Q: The target is an ASCH domain-containing protein from Flavobacterium: MLLTFSKQKFEDLIKKNIKQHTIRADKTNRWKAGNSIQFWNGNPRNTRGKMKPYQFGNAIVDRVLPIEIYPNENKIIVENFTYEKENLDYIAVNDGFDNWEEMKTFFTENFTGKLIIWKDCSWL

The starting binder is a nanobody: QVQLVESGGGSVQAGGSLRLSCAASGRTSISGQMAWFRQAPGKERENVAVILLSDGSTYYAESVKGRFTISRDNAKNTVYLQMNSLKPEDTAVYYCAAGINPRAGFAPSFIYRYWGQGTQVTVSS

Predicted structure:
């Protein structure tokens, strides 16, 4: 299964093991523990951009957790546990943002989806 | 796979002490950090103490600073929580948790990959 990332910084952070998860809508519940992951810079199914998409690594899905993000209430819920304050910055950095304030520029409205955590990375 | 087994829980009067142990076993050694969490009835699970396995750095919840001490025995893959000056509000199920590569400080509970089944601590007035 493909994980595509639109920013070069995410590839760098994934390779450094700083970005340790990603958040996706997954409305059809396709992501499951044990699935193979291909890490892509850019979307290989969309070639309209000036930069060519490329695969930079592989991994295995370790866990898939339900997540809800409430940016205007400054809270995140993962598996029915509510996280606020310093935990928001922790989650944001683990998802590849500088802090919660940057993460809110990507999640501007309430969001429901999946937190995808991987293991066993290998790089191309 | 890693298995975590807590021990040392029990009942004690306020002002007393308990020492919890968390023994790690399995095919892969624990790296990163180990933590103690607790959950009182009707409350969310909360972080109590963290130890980084790389350098031994420790972090404590404000409610337990000066009373609880997290430590480890490198040779036995065991982490301890020494709980002194216990109060009735310390009553909870205490859980040991371990992560492969969590960052320093207090992490959300979902970051920890491995969990023990918990040990009950009851502090009576």
């Amino acid at each position: 299964m493909l994980l595509t990332f639109s920013k070069q910084k995410f590839e760098d952070l994934i390779k450094k093991n700083i970005k340790q998860h990603t958040i996706r809508a997954d409305k059809t519940n396709r992501w499951k523990a044990g699935n193979s992951i291909q890490f892509w810079n850019g979307n290989p199914r969309n070639t309209r951009g000036k930069m060519k998409p490329y695969q930079f690594g592989n991994a295995i899905v370790d866990r898939v957790l339900p997540i809800e993000i409430y940016p205007n209430e400054n809270k995140i819920i993962v598996e029915n546990f509510t996280y606020e304050k310093e935990n928001l910055d922790y989650i944001a950095v683990n998802d590849g943002f500088d802090n919660w304030e940057e993460m809110k520029t990507f999640f501007t409205e309430n969001f429901t989806g999946k937190l995808i955590i991987w293991k066993d990375c290998s790089w191309l | 796979q890693v298995q975590l087994v807590e021990s040392g829980g029990g009942s004690v009067q306020a002002g007393g002490s308990l020492r919890l142990s968390c023994a790690a076993s399995g095919r892969t050694s624990i790296s990163g950090q180990m933590a103690w969490f607790r959950q009182a009835p009707g409350k969310e699970r909360e972080n109590v103490a963290v130890i980084l396995l790389s350098d031994g750095s420790t972090y404590y919840a404000e409610s337990v600073k000066g009373r609880f001490t997290i430590s480890r025995d490198n040779a036995k893959n065991t982490v301890y929580l020494q709980m002194n000056s216990l109060k009735p509000e310390d009553t909870a199920v205490y859980y040991c948790a371990a992560g492969i590569n969590p960052r320093a400080g207090f992490a959300p509970s979902f970051i920890y990959r491995y969990w023990g089944q918990g040990t009950q601590v009851t502090v009576s007035s």

Where do they meet?

A: Along the binder's CDR3 loop. Its F110 sits in a hydrophobic pocket of target L65, V78, Y83, I91 and L115, while its R103, A107, P108 and I111 surround Y90 on a target helix. Numbering runs sequentially along each chain, not by an antibody scheme. All structures and binding changes here are computed predictions rather than observations.

Q: What do the binder substitutions A104V, P108L and F110L do?

A: This mutant is expected to be a much weaker binder, and has no reliable pose. Binder A104 only grazes target Y90, but P108 lies against target Y83, N87, Y90 and I91. Losing both proline's rigidity and the pocket-filling ring probably undermines the core.

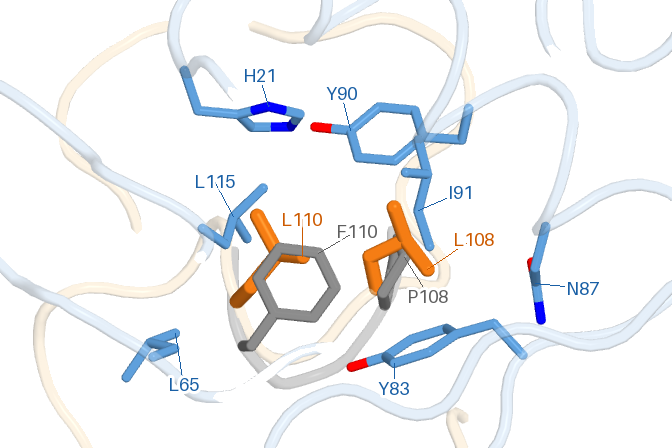
Binder F110L and P108L, with old side chains gray, new ones orange, and target residues including L65, Y83 and Y90 blue. Here and below, any dashes link polar atoms that lie close in one sampled model; the text counts only contacts that most of the models share.

Q: What about R103K, F110Y, I111A and Y112H?

A: They are predicted to be damaging, and the new contacts are uncertain. Tyrosine may bring an unwelcome hydroxyl into the pocket, while alanine has less surface than binder I111 to offer target Y90.

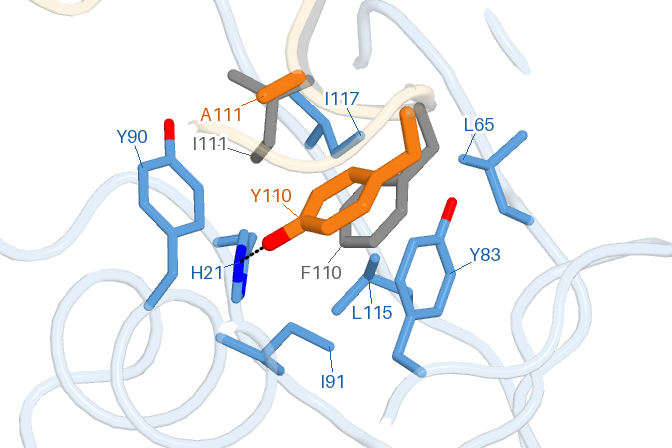
Binder F110Y and I111A beside target L65, Y83 and Y90.

Q: And R103Y, F106Y, Y112F and R113G?

A: A much weaker binder is expected, with no dependable placement. In the baseline, binder R103 hydrogen-bonds to target N94 and binder R113 forms a salt bridge with target D62. Removing both arginines plausibly costs those polar anchors.

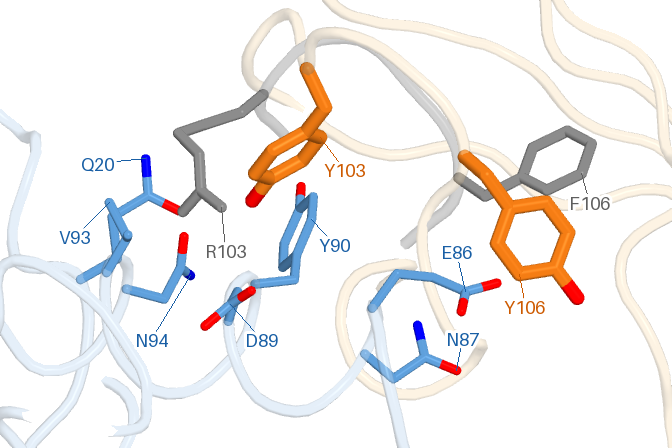
Binder R103Y and F106Y, overlaid on the baseline pose, near target N87, Y90 and N94.

Q: How do N101K and P108Y fare?

A: The pair is predicted to be very damaging. No clear pose emerges, but tyrosine may be too bulky for proline's place against the target helix. Binder N101 bonds to target Q20 through its backbone, so lysine's effect is harder to read.

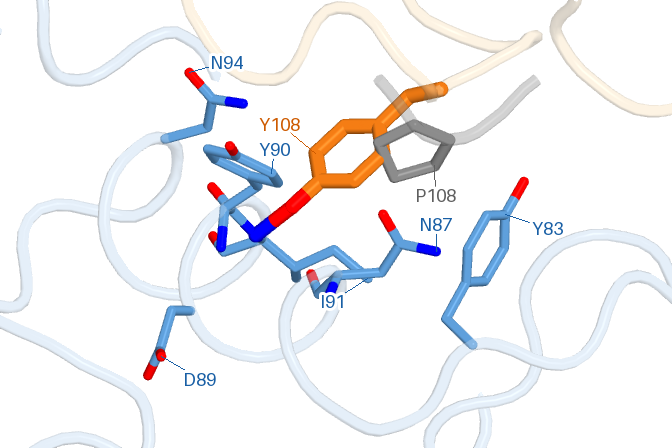
Binder P108Y among target Y83, N87, Y90 and I91.

Q: What about R103K with A107L?

A: This mutant is expected to be a stronger binder, and becomes the baseline. Binder K103 gives up arginine's contacts with target Y90 and V93 but keeps a hydrogen bond to N94. It also rests against target I18 and bonds to its backbone, a natural role for lysine's long stem and amino tip. Binder L107 makes only light contact, and framework E44 gains a hydrogen bond to target N87. The reach toward I18 may outweigh the packing lost along the helix.

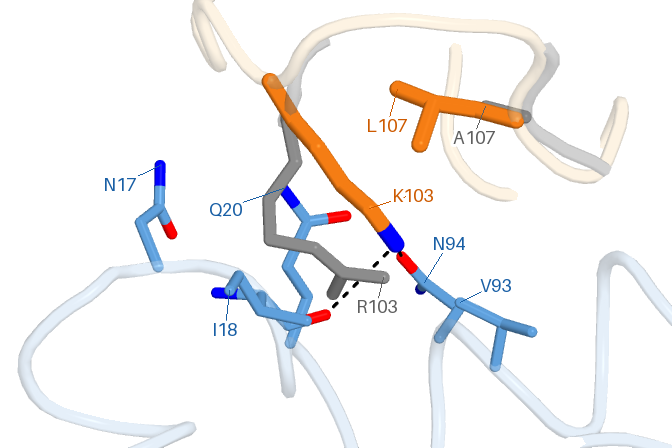
Binder R103K and A107L near target I18, Q20 and N94, with the old binder overlaid on the new pose.

Q: From there, what do I100T, G105F, F106A and S109E do?

A: They are predicted to be advantageous, and all carry forward. The pose shifts, and binder T100 hydrogen-bonds to target N17 and Q20, where isoleucine has no lasting contact. A small hydroxyl side chain suits those amides. Binder F105 takes over from F106 against target Y90, while binder E109 loses serine's hydrogen bond to target Y83. Binder N101 also gains a hold on target I18.

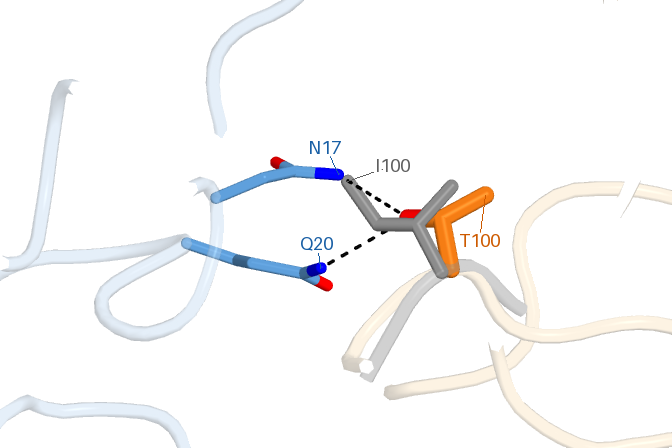
Binder I100T beside target N17 and Q20, with the old binder overlaid on the new pose.

Q: And Y59F with F105L?

A: A weaker binder is expected. Binder position 59, in CDR2, only brushes target E86 either way. Binder L105 still meets target Y90, but P108 loses that contact, suggesting that a ring at 105 seats the loop better.

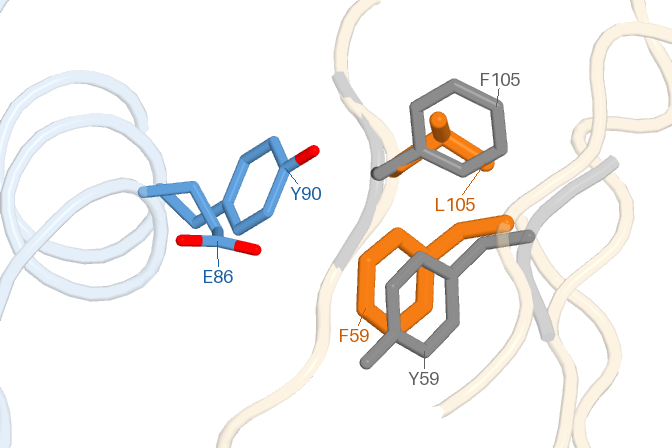
Binder F105L and Y59F with target E86 and Y90.

Q: What about Q33G, A104N, F105L and L107S?

A: These are predicted to be severely damaging, leaving no trustworthy pose. Binder Q33 has no stable contact, but A104, F105 and L107 together cover target V93, Y90 and N87. More polar or smaller replacements probably cover that helix poorly.

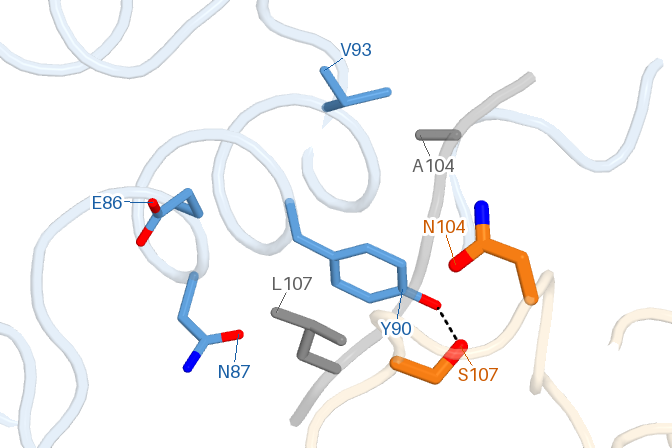
Binder L107S and A104N near target N87, Y90 and V93.

Q: How about G32A, F105L, L107A and I111L?

A: This mutant is expected to bind much more weakly. Binder A107 loses leucine's packing against target N87 and Y90, although L105 still meets target Y90 and L111 target N94. Binder position 32 stays out of contact. Elsewhere, binder T100 loses a hydrogen bond to target N17 and binder A104 leaves target V93, so several losses may add up.

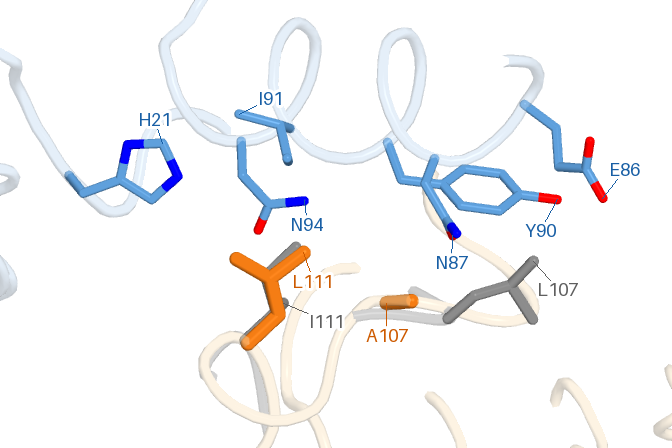
Binder I111L and L107A near target N87, Y90 and N94.

Q: And L107Y, E109D, F110Y and Y112W?

A: The set is predicted to be very damaging. Its pose is unresolved, but enlarging the binder side chains facing both the helix and the pocket could crowd the interface.

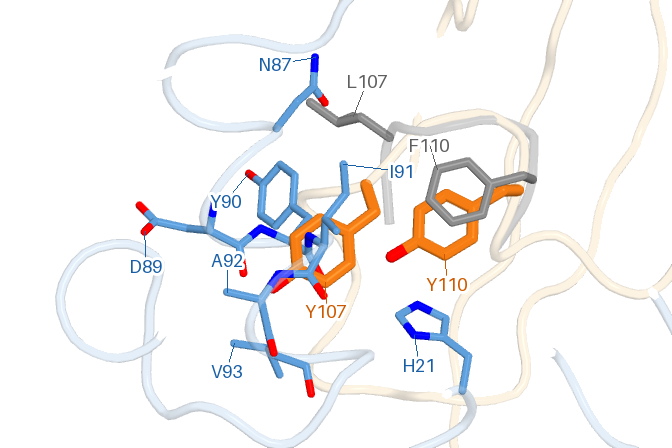
Binder F110Y and L107Y, overlaid on the baseline pose, near target H21, N87 and Y90.

Q: What comes of T100V, K103L, E109A and I111L?

A: The expectation is a weaker binder. Valine resembles threonine in shape but lacks its hydroxyl, and binder V100 merely rests on target Q20, without the hydrogen bonds to N17 and Q20. That is a likely cost, since the new leucines preserve contact with target I18 and N94.

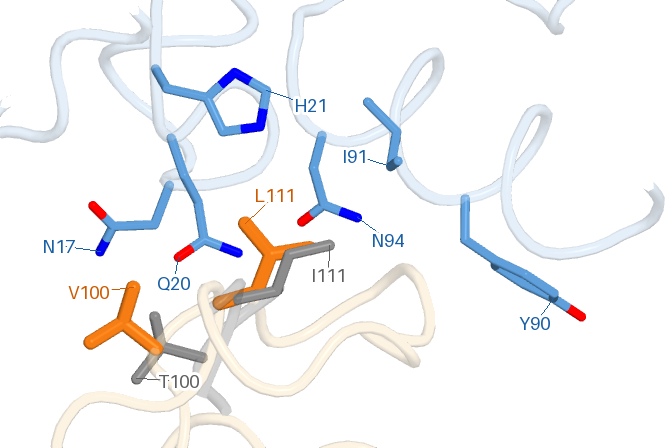
Binder T100V and I111L with target N17, Q20 and N94.

Q: What about T100K, N101H, F105W and I111V?

A: They are predicted to be highly damaging, and the binder cannot be placed reliably. In the baseline, binder T100 and N101 form hydrogen bonds across target N17, I18, Q20 and N94. Larger side chains may not fit that network.

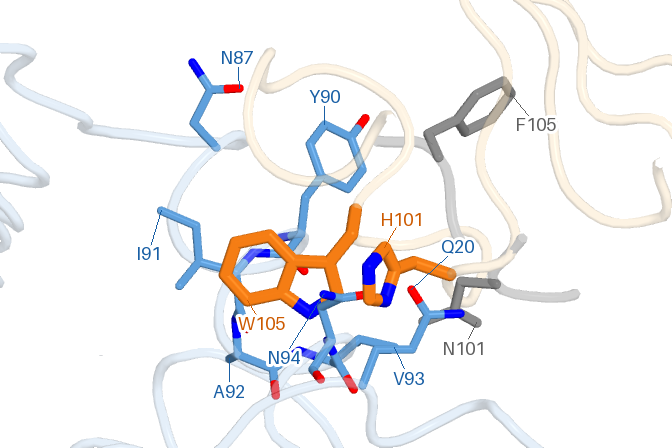
Binder N101H and F105W, overlaid on the baseline pose, near target Q20, Y90 and N94.

Q: And K103L, P108A and I111N?

A: A much weaker binder is expected, again without a settled pose. Alanine probably cannot replace binder P108 against the helix, and asparagine may disturb I111's packing against target N94.

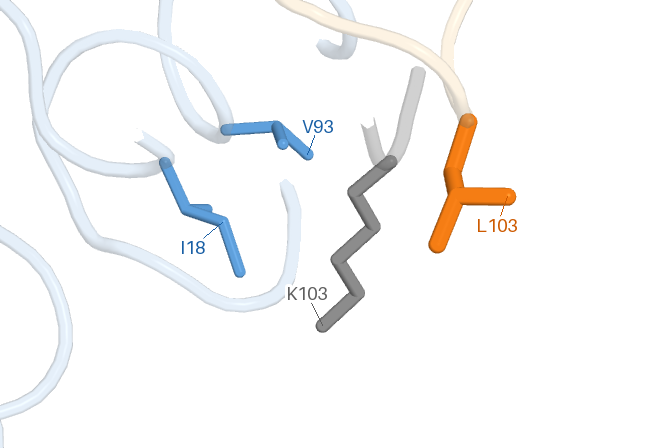
Binder K103L, overlaid on the baseline pose, beside target I18 and V93.

Q: How do T100K and F110Y fare?

A: Together they are predicted to be very damaging. Binder Y110 stays in the pocket and even hydrogen-bonds to target H21. However, binder K100 keeps only a backbone bond to target N17, and binder N101 and P102 stop packing against target I18. The new bond apparently fails to compensate, and burying a hydroxyl may carry its own cost.

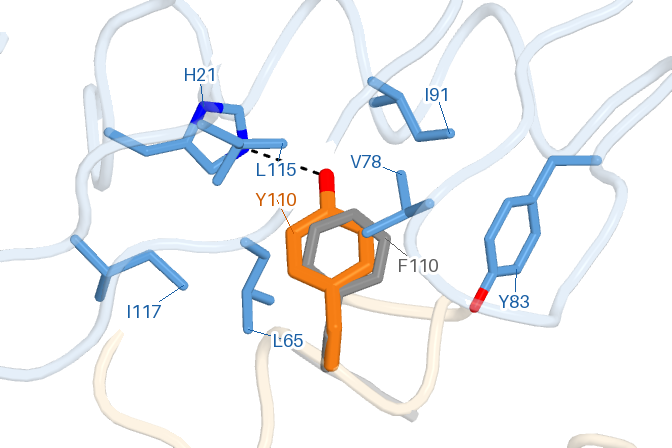
Binder F110Y among target H21, L65, V78, Y83 and L115.

Q: What about I30S, G32Y, S57R and A104G?

A: This mutant is expected to be a stronger binder, and is the new baseline. The CDR1 and CDR2 positions make no lasting target contact before or after, and binder G104 gives up alanine's contact with target V93. Binder I111 gains packing against target Y90, while T100 loses a hydrogen bond to target N17. These contacts do not clearly explain the gain.

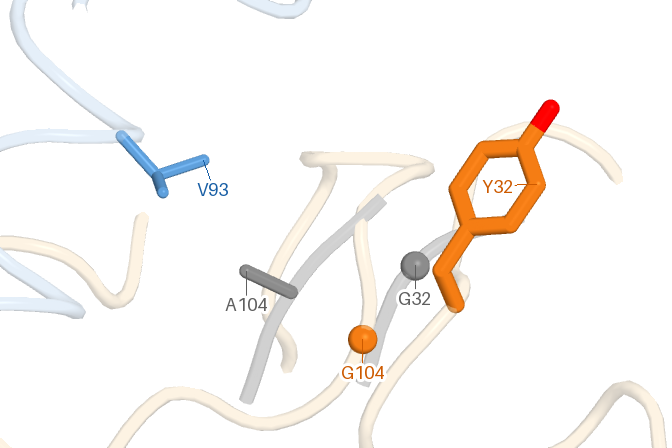
Binder A104G and G32Y, shown with target V93.

Q: And L107T, E109S and I111L?

A: They are predicted to be advantageous, and join the baseline. Binder T107 stays against target Y90 and adds a hydrogen bond to target N87, plausibly because threonine offers both a methyl and a hydroxyl. Binder S109 only skims target Y83, and binder L111 keeps isoleucine's contacts with target Y90 and N94.

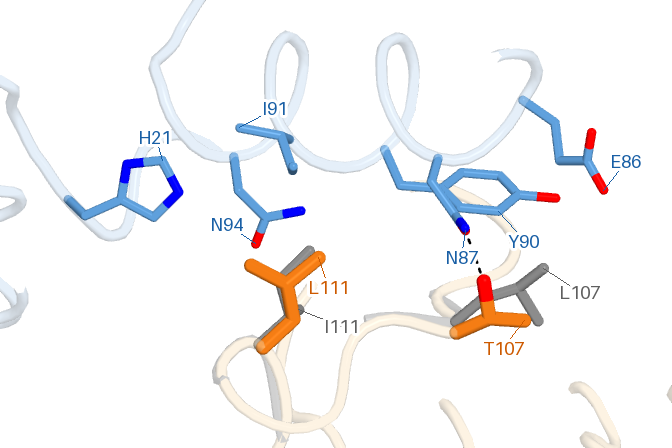
Binder I111L and L107T near target N87, Y90 and N94.

Q: What do S109Y and L111I do?

A: They are expected to make a much weaker binder. Binder Y109 gains a hydrogen bond to target E79 and packing against F81, and binder I111 keeps leucine's partners, but T107 loses its packing against target Y90. The bulky tyrosine may shift the loop, though the contacts hardly explain so large a drop.

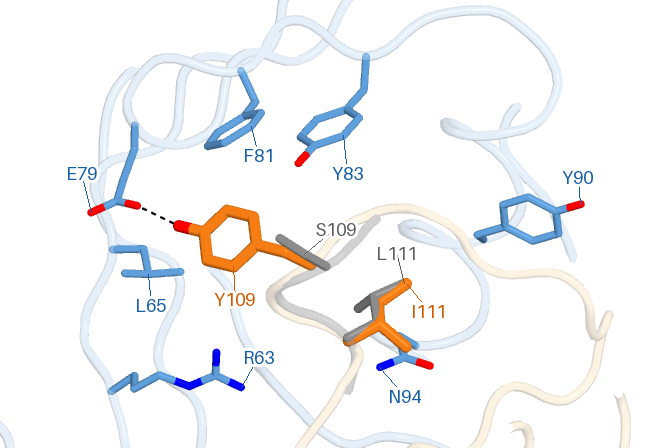
Binder L111I and S109Y with target E79, F81, Y90 and N94.

Q: Which design is best overall?

A: The baseline that gains L107T, E109S and I111L. It also retains I30S, G32Y, S57R, I100T, R103K, A104G, G105F and F106A, and is expected to be a much stronger binder than the start.

Its sequence is: QVQLVESGGGSVQAGGSLRLSCAASGRTSSSYQMAWFRQAPGKERENVAVILLSDGRTYYAESVKGRFTISRDNAKNTVYLQMNSLKPEDTAVYYCAAGTNPKGFATPSFLYRYWGQGTQVTVSS

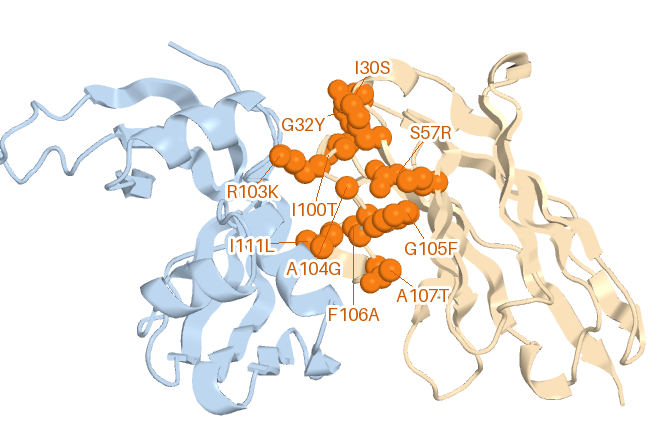
The final complex, with the target pale blue, the binder pale orange and side chains that differ from the start as orange spheres.

Q: What does this target want from a binder?

A: The predictions favor a CDR3 that holds three patches. The hydrophobic pocket takes phenylalanine at binder 110. The helix around target Y90 takes a rigid proline at binder 108, phenylalanine at 105, an aliphatic side chain at 111, and threonine at 107, which both packs and hydrogen-bonds. The target loop at N17, I18 and Q20 takes compact hydrogen-bonding residues at binder 100 and 101, supported by packing from P102 and K103. At the edges, binder R113 pairs with target D62 and binder E44 rests on target F81.

The predictions disfavor replacing binder P108 or F110, even conservatively, removing the hydroxyl at 100, or putting bulky rings at 107 or 109. Because the substitutions come in groups, each preference is an inference. An added contact seems to help only when the rest of the loop stays well seated.